Interviewer: The target is a bacterial acyl-CoA thioesterase, with this sequence: MSVEHWTTDADPAHVDAYIWVVTRHEVDYRGNVTEGDVVSGRTWIPEGPRGARFDRLIEFTGPDGKVKVSAKSTWAMIDKESGRLMRVPAEVAANFIEG

The starting minibinder is: GRFKISIEVEADGDRATIETDLVFDAPLDDPFEPSVTFYVRNGRFVVSQSYFFRDYTVSIELFRINGRWRLEIEVRRGDERTVYDYDADDVRFN

Modelled complex:
Amino acid sequence: MSVEHWTTDADPAHVDAYIWVVTRHEVDYRGNVTEGDVVSGRTWIPEGPRGARFDRLIEFTGPDGKVKVSAKSTWAMIDKESGRLMRVPAEVAANFIEG
Amino acid sequence: GRFKISIEVEADGDRATIETDLVFDAPLDDPFEPSVTFYVRNGRFVVSQSYFFRDYTVSIELFRINGRWRLEIEVRRGDERTVYDYDADDVRFN
Repeated sequence: MSVEHWTTDADPAHVDAYIWVVTRHEVDYRGNVTEGDVVSGRTWIPEGPRGARFDRLIEFTGPDGKVKVSAKSTWAMIDKESGRLMRVPAEVAANFIEG
Repeated sequence: GRFKISIEVEADGDRATIETDLVFDAPLDDPFEPSVTFYVRNGRFVVSQSYFFRDYTVSIELFRINGRWRLEIEVRRGDERTVYDYDADDVRFN
């Protein structure tokens, strides 16, 4: 279960005033895996949001223990009323780090 | 309200970058739900972005196969479905 839980946990508790969107993915393909291989994934947020954005890092590791794919996703907070980027409130940023 | 999604992809050897620019007609009255999944299937890495709004689904998949980066964009509205498939070199989609 290398991927599913982090995509569903993108801050569902803060739904009324804003949405999160992805503005950028940077993907480094370091290798492939053989058909049927089990791939381990991990993801983390190296630092909390800055302004309207935060970065999430992702790594997929093959059965040989080597990273096969690494990625960085940049997420941005959009204010529903204006449709524009908004600064992440401190209370939201704190929840992100713990989550 | 409605939204516009613009996608630019740049791929170079073992690295690819997707930039997504979302422009909204404000205020956003209907739910807008992004979904992002990273997974490996059939020996290839797939980055999947999906956006759900009203009866639209826009799905964007970036993956590498046979040493080439590929981009698929699926736009679905109700029962209608359109698929765009690119070599992901320099791609712009509106």

Designer: Every structure and binding effect discussed here is a computational prediction rather than a measurement.

Interviewer: Is the binder change P34N predicted to enhance affinity, reduce it or leave it alone?

Designer: Enhance it. Proline only grazes target W20, whereas asparagine hydrogen-bonds to the backbone of target W20 and V22 and rests against V21. Satisfying those backbone groups probably outweighs the contacts lost with target H25 and W75. This variant becomes the running best.

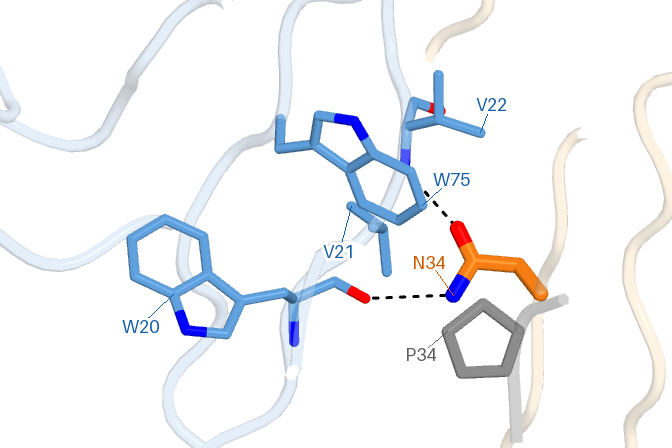
P34N beside target W20, V21, V22 and W75, with the old side chain gray, the new one orange and target residues blue. Here and below, any dashes link polar atoms that lie close in one sampled model; the text counts only contacts that most of the models share.

Interviewer: How does L28Q affect the predicted favourability of binding?

Designer: It goes down. This loop leucine lies against target I19 and K80 and makes a backbone hydrogen bond with K80. Polar glutamine keeps only a faint touch on K80, which suggests the loop is less well seated.

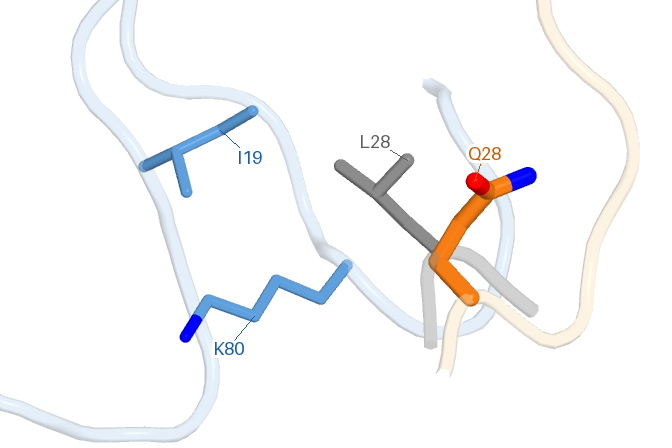
L28Q with target I19 and K80.

Interviewer: Does modelled binding get worse or better with D14N?

Designer: Far worse, most likely. Aspartate pairs through its backbone with target Y29, and with asparagine the binder has no reliable placement. That contact doesn't explain why removing a charge matters so much.

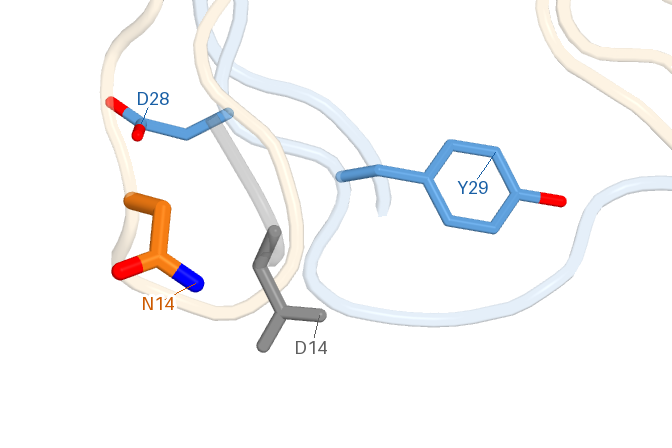
D14N overlaid on the earlier pose, near target D28 and Y29.

Interviewer: Would the binder be expected to bind better or worse after T37W?

Designer: Much worse, apparently. Threonine sits lightly beside target H5, W6 and T7. Tryptophan leans on H5, but the binder shifts and loses other contacts with target H5, H25 and D28. The ring may be too bulky here.

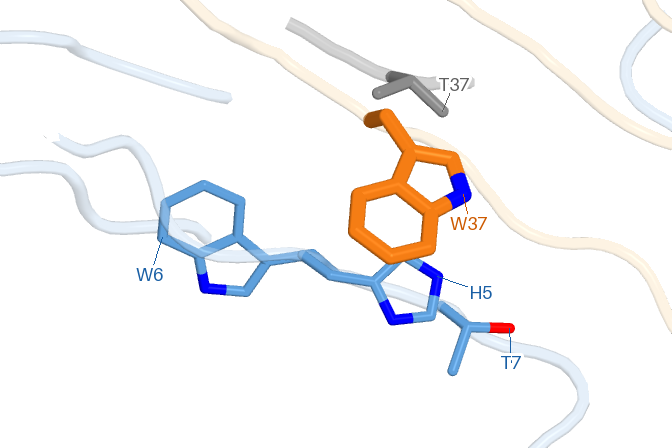
T37W with target H5, W6 and T7.

Interviewer: How would you categorise F45L?

Designer: Affinity-neutral, by prediction. Phenylalanine contacts target Y29, F60 and V69, and leucine keeps Y29 and V69. A smaller hydrophobic side chain seems sufficient, but the running best keeps F45.

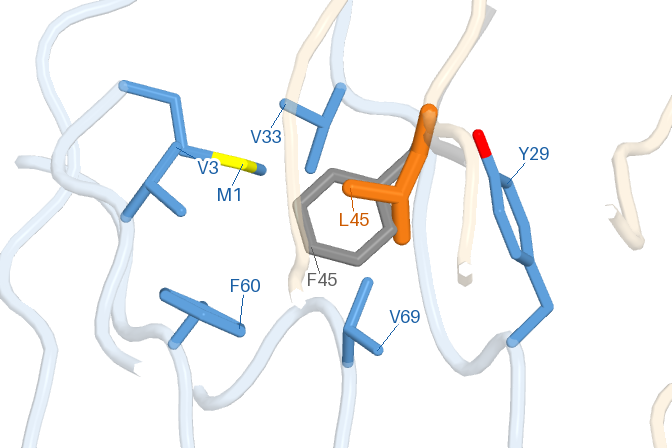
F45L with target Y29, F60 and V69.

Interviewer: What does F24H do to the computed favourability of binding?

Designer: It lowers it. Phenylalanine covers target I19 and I78, while histidine leaves both and hydrogen-bonds to the backbone of target G83. That bond appears to be poor compensation for the hydrophobic contact.

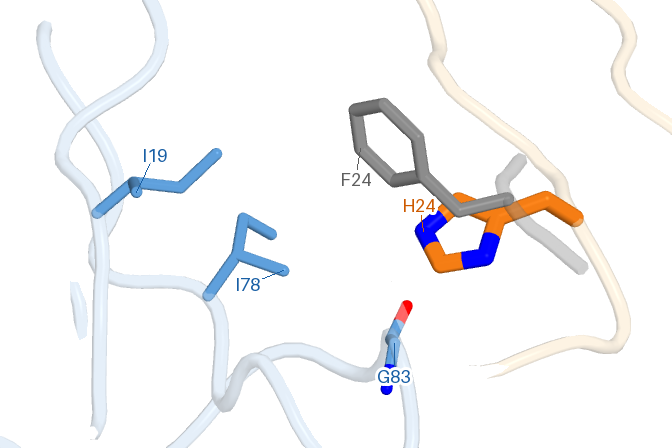
F24H with target I19, I78 and G83.

Interviewer: Is predicted binding worse or better with V40I?

Designer: Most likely neither. Valine touches target V3, T34 and E35, and the slightly longer isoleucine meets V33 instead. It looks like an even trade, so V40 stays.

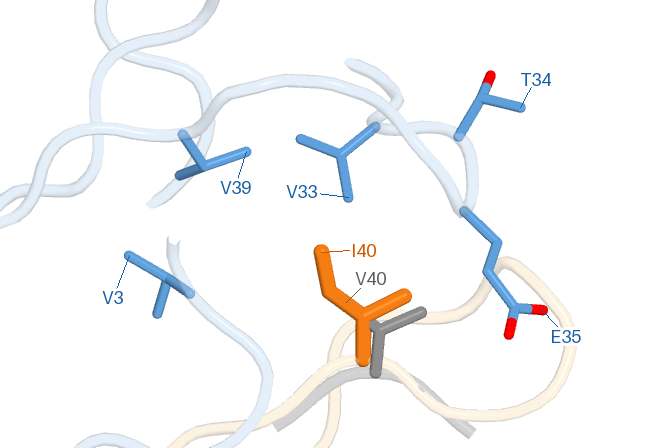
V40I with target V3, V33, T34 and E35.

Interviewer: Should the binder do better or worse after L22Q?

Designer: Worse, by prediction. Leucine just brushes target V22, while glutamine lies against V21 and hydrogen-bonds to the V22 backbone. However, binder N34 loses its own bond to V22, and binder V36 and F38 lose their backbone pairing with target T8 and W6. Those losses plausibly outweigh the gain.

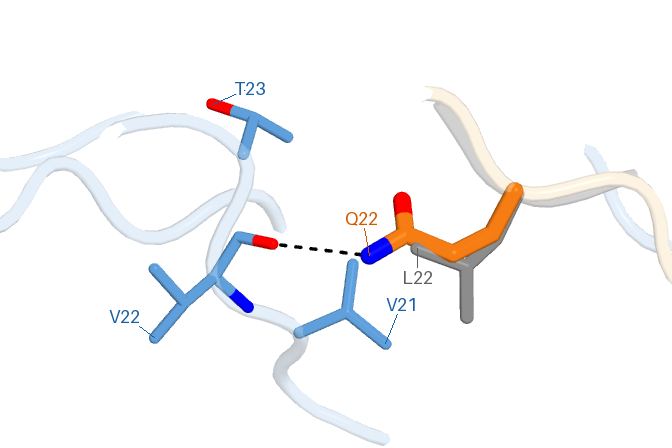
L22Q with target V21, V22 and T23.

Interviewer: Which affinity category does L28V fall into?

Designer: Neutral, in the model. Valine no longer reaches target I19, but keeps leucine's contact and backbone bond with K80. Since glutamine loses those too, holding K80 seems the more important role. L28 stays.

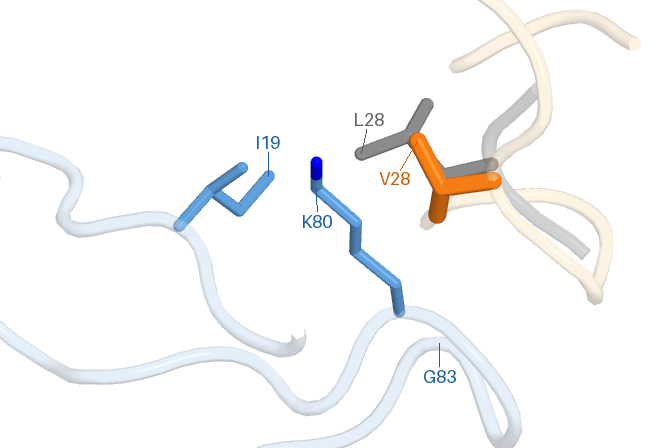
L28V with target I19, K80 and G83.

Interviewer: How does predicted binding respond to Y51S?

Designer: It becomes far less favourable. Tyrosine rests on target V22 and hydrogen-bonds to its backbone, and with serine no dependable complex emerges. Serine also has a hydroxyl, but presumably lacks the reach and the ring surface.

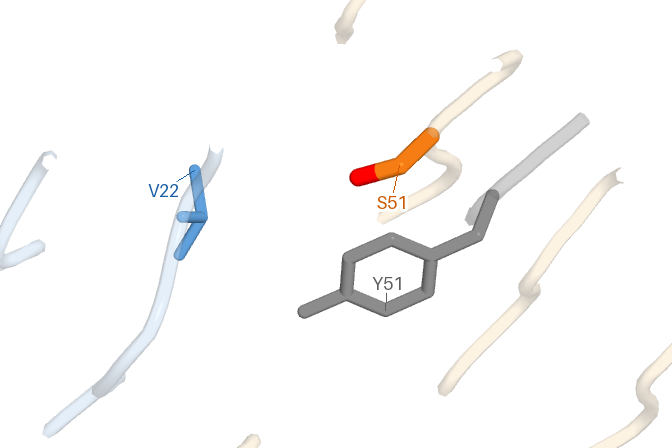
Y51S with target V22.

Interviewer: Worse or better with G43A?

Designer: Predicted binding is far worse. This loop glycine skims target V33 and E35, and alanine leaves the binder's position uncertain. Such slight contacts don't explain it, though the loop may need a backbone shape that only glycine adopts easily.

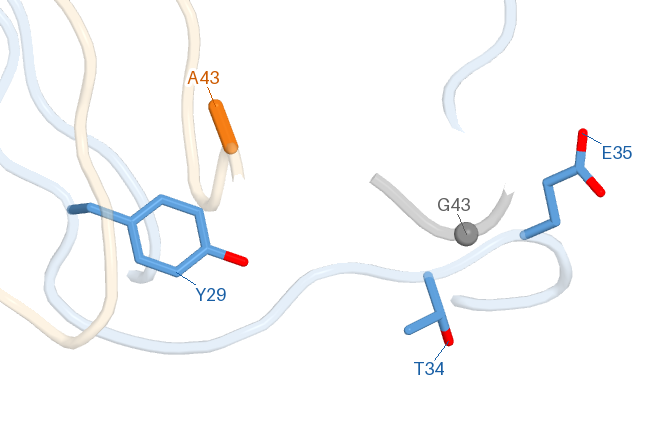
G43A overlaid on the earlier pose, near target Y29, T34 and E35.

Interviewer: Would Y39H make the binder bind better or worse?

Designer: Neither, predicted binding is similar. Tyrosine and histidine both lie against target H5, so either flat ring seems to serve. The running best keeps Y39.

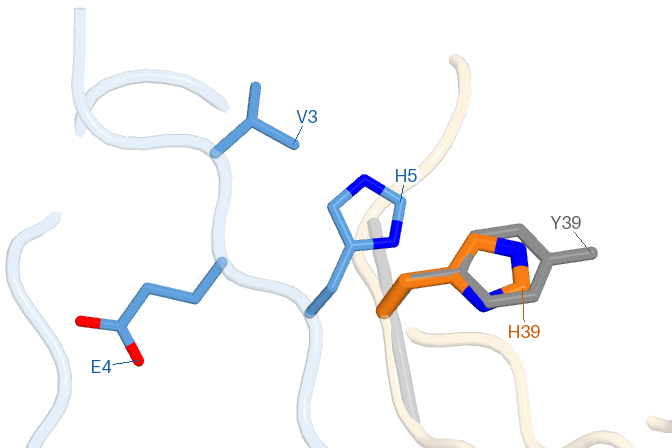
Y39H with target V3, E4 and H5.

Interviewer: Is A16R enhancing, reducing or neutral?

Designer: Strongly affinity-reducing, as computed. Alanine pairs backbone to backbone with target V27, and the arginine variant finds no convincing pose. A long, charged side chain may not fit where the strands meet.

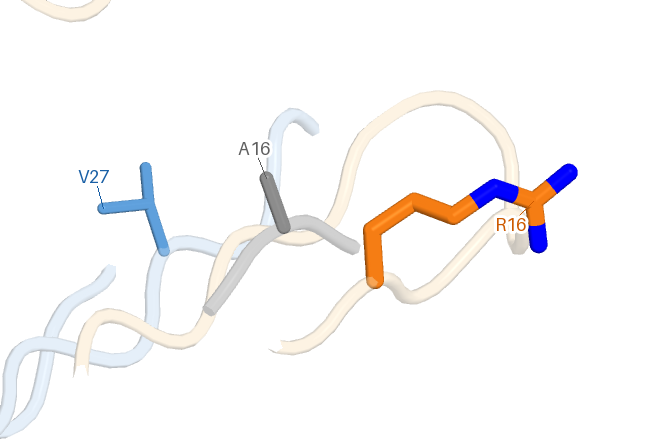
A16R overlaid on the earlier pose, near target V27.

Interviewer: What happens to the modelled favourability of binding with V36P?

Designer: It drops sharply. Valine contacts target V22 and H25 and pairs its backbone with T8, whereas proline gives no trustworthy placement. Proline lacks a backbone NH and fits strands poorly, so it probably breaks that pairing.

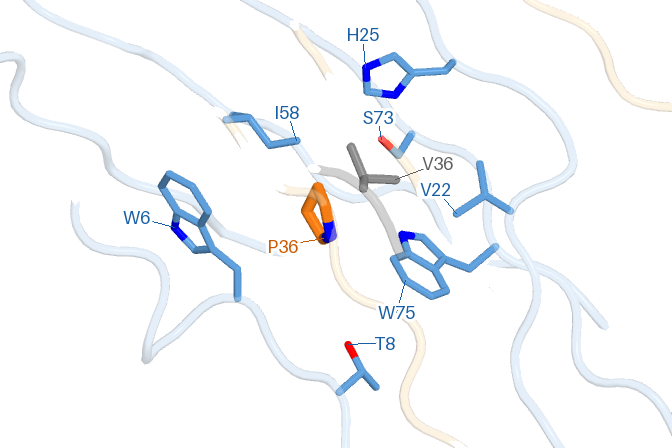
V36P with target T8, V22 and H25.

Interviewer: Does expected binding get worse or better with F24Y?

Designer: Worse, most likely. Tyrosine keeps phenylalanine's contact with target I78 and adds G83, but lets go of I19. Histidine also loses I19, suggesting that this patch prefers a wholly nonpolar ring.

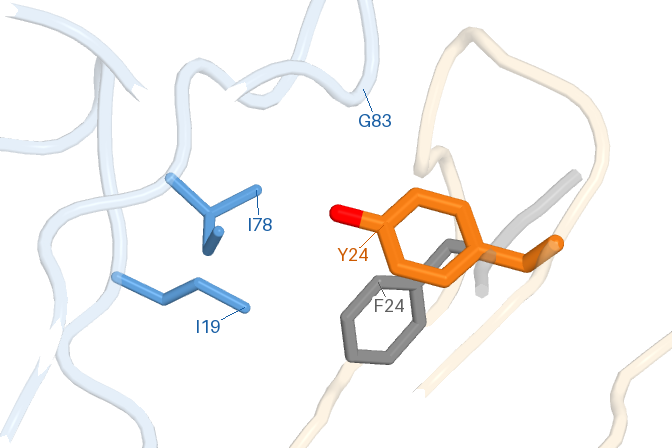
F24Y with target I19, I78 and G83.

Interviewer: Is the binder better or worse off after F38I?

Designer: Neither, it should bind similarly in the model. Phenylalanine contacts target W6, H25, I58, F60 and A71, with a backbone bond to W6. Isoleucine retains only I58 and F60, but binder I18, V36 and V40 gain contacts that may compensate. The change is not kept.

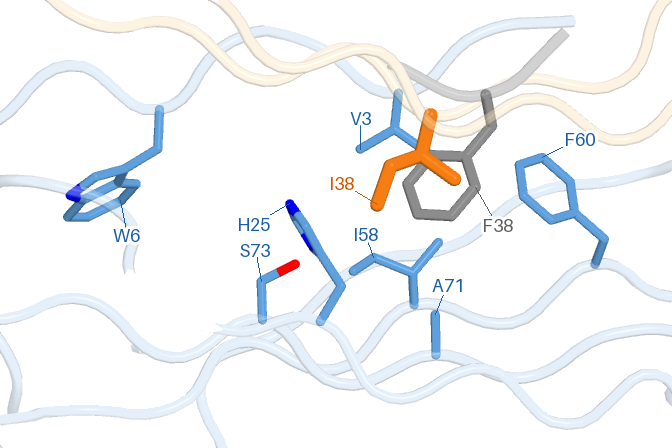
F38I with target W6, H25, I58, F60 and A71.

Interviewer: How do you classify L28K?

Designer: As affinity-reducing, by prediction. Lysine loses leucine's hold on target I19 and K80, merely grazing K80 and E81, and neighbouring binder A26 and P27 leave target S82 and E81. As with glutamine, a long polar side chain seems to unseat the loop.

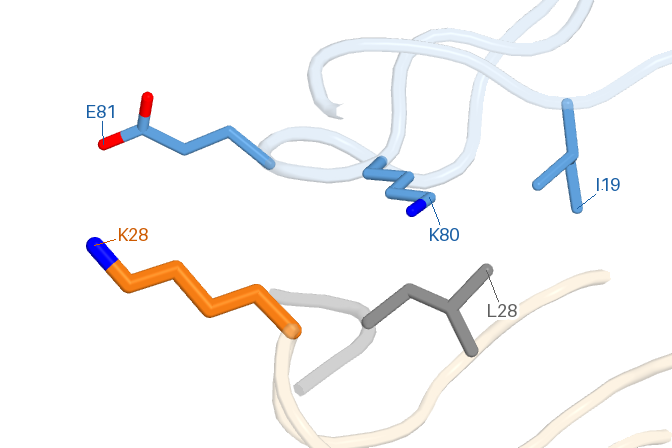
L28K with target I19, K80 and E81.

Interviewer: How is the predicted favourability of binding affected by F38Y?

Designer: It goes up. The ring gives up side-chain contact with target W6, but keeps the backbone bond and stays against H25, I58, F60 and A71. Tyrosine also hydrogen-bonds to target H25, as binder Q49 now does. Adding a polar partner while still filling the hydrophobic site probably explains the gain. This becomes the running best.

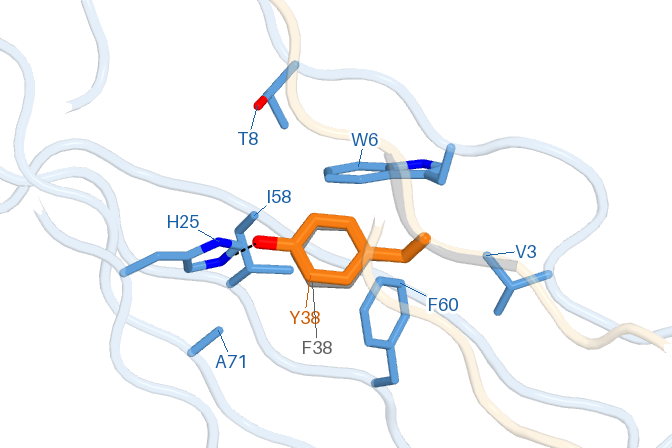
F38Y with target W6, H25, I58, F60 and A71.

Interviewer: With I18N on top of that, is computed binding worse or better?

Designer: Far worse, most likely. Isoleucine pairs through its backbone with target H25, and with asparagine no credible pose is found. The backbone bond alone doesn't explain this, but asparagine is less hydrophobic and less suited to strands.

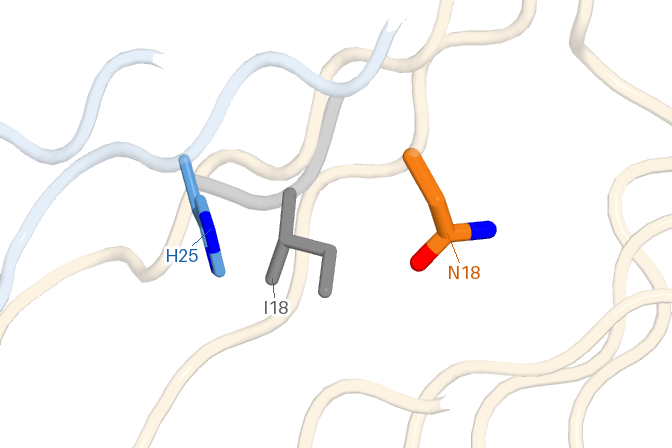
I18N overlaid on the earlier pose, near target H25.

Interviewer: Which design comes out best overall?

Designer: The one carrying P34N+F38Y, predicted to bind far better than the start, with a confidently modelled interface: GRFKISIEVEADGDRATIETDLVFDAPLDDPFENSVTYYVRNGRFVVSQSYFFRDYTVSIELFRINGRWRLEIEVRRGDERTVYDYDADDVRFN

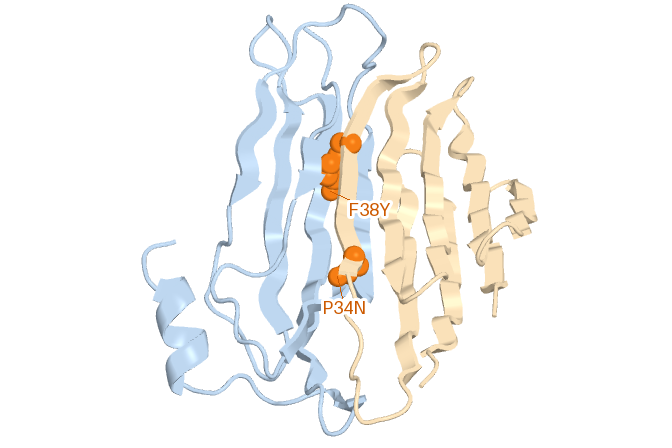
The final complex, with the target pale blue, the binder pale orange and the changed side chains as orange spheres.

Interviewer: What does this target want from a binder?

Designer: The predictions favour backbone pairing along two target strands. Binder D14, A16, I18 and T20 pair with target Y29, V27, H25 and T23, while binder V36 and Y38 pair with target T8 and W6. Alongside, binder R15 forms salt bridges with target E26 and D28, and binder E19 with target R24.

They also favour polar groups that reach specific partners: binder N34 and Y51 for the target backbone at W20 and V22, and binder Y38 for target H25, with its ring against I58 and F60. Elsewhere they prefer hydrophobic side chains on the binder: phenylalanine at 24, leucine or valine at 28, and phenylalanine or leucine at 45. Positions 39 and 40 tolerate the conservative changes tried.

In the binder, the predictions argue against bulk at 16 and 37, proline at 36, shortening Y51, the more polar replacements at 18, 22, 24 and 28, and even small changes to D14 and G43. A new hydrogen bond appears to help only when the surrounding packing and strand pairing largely survive.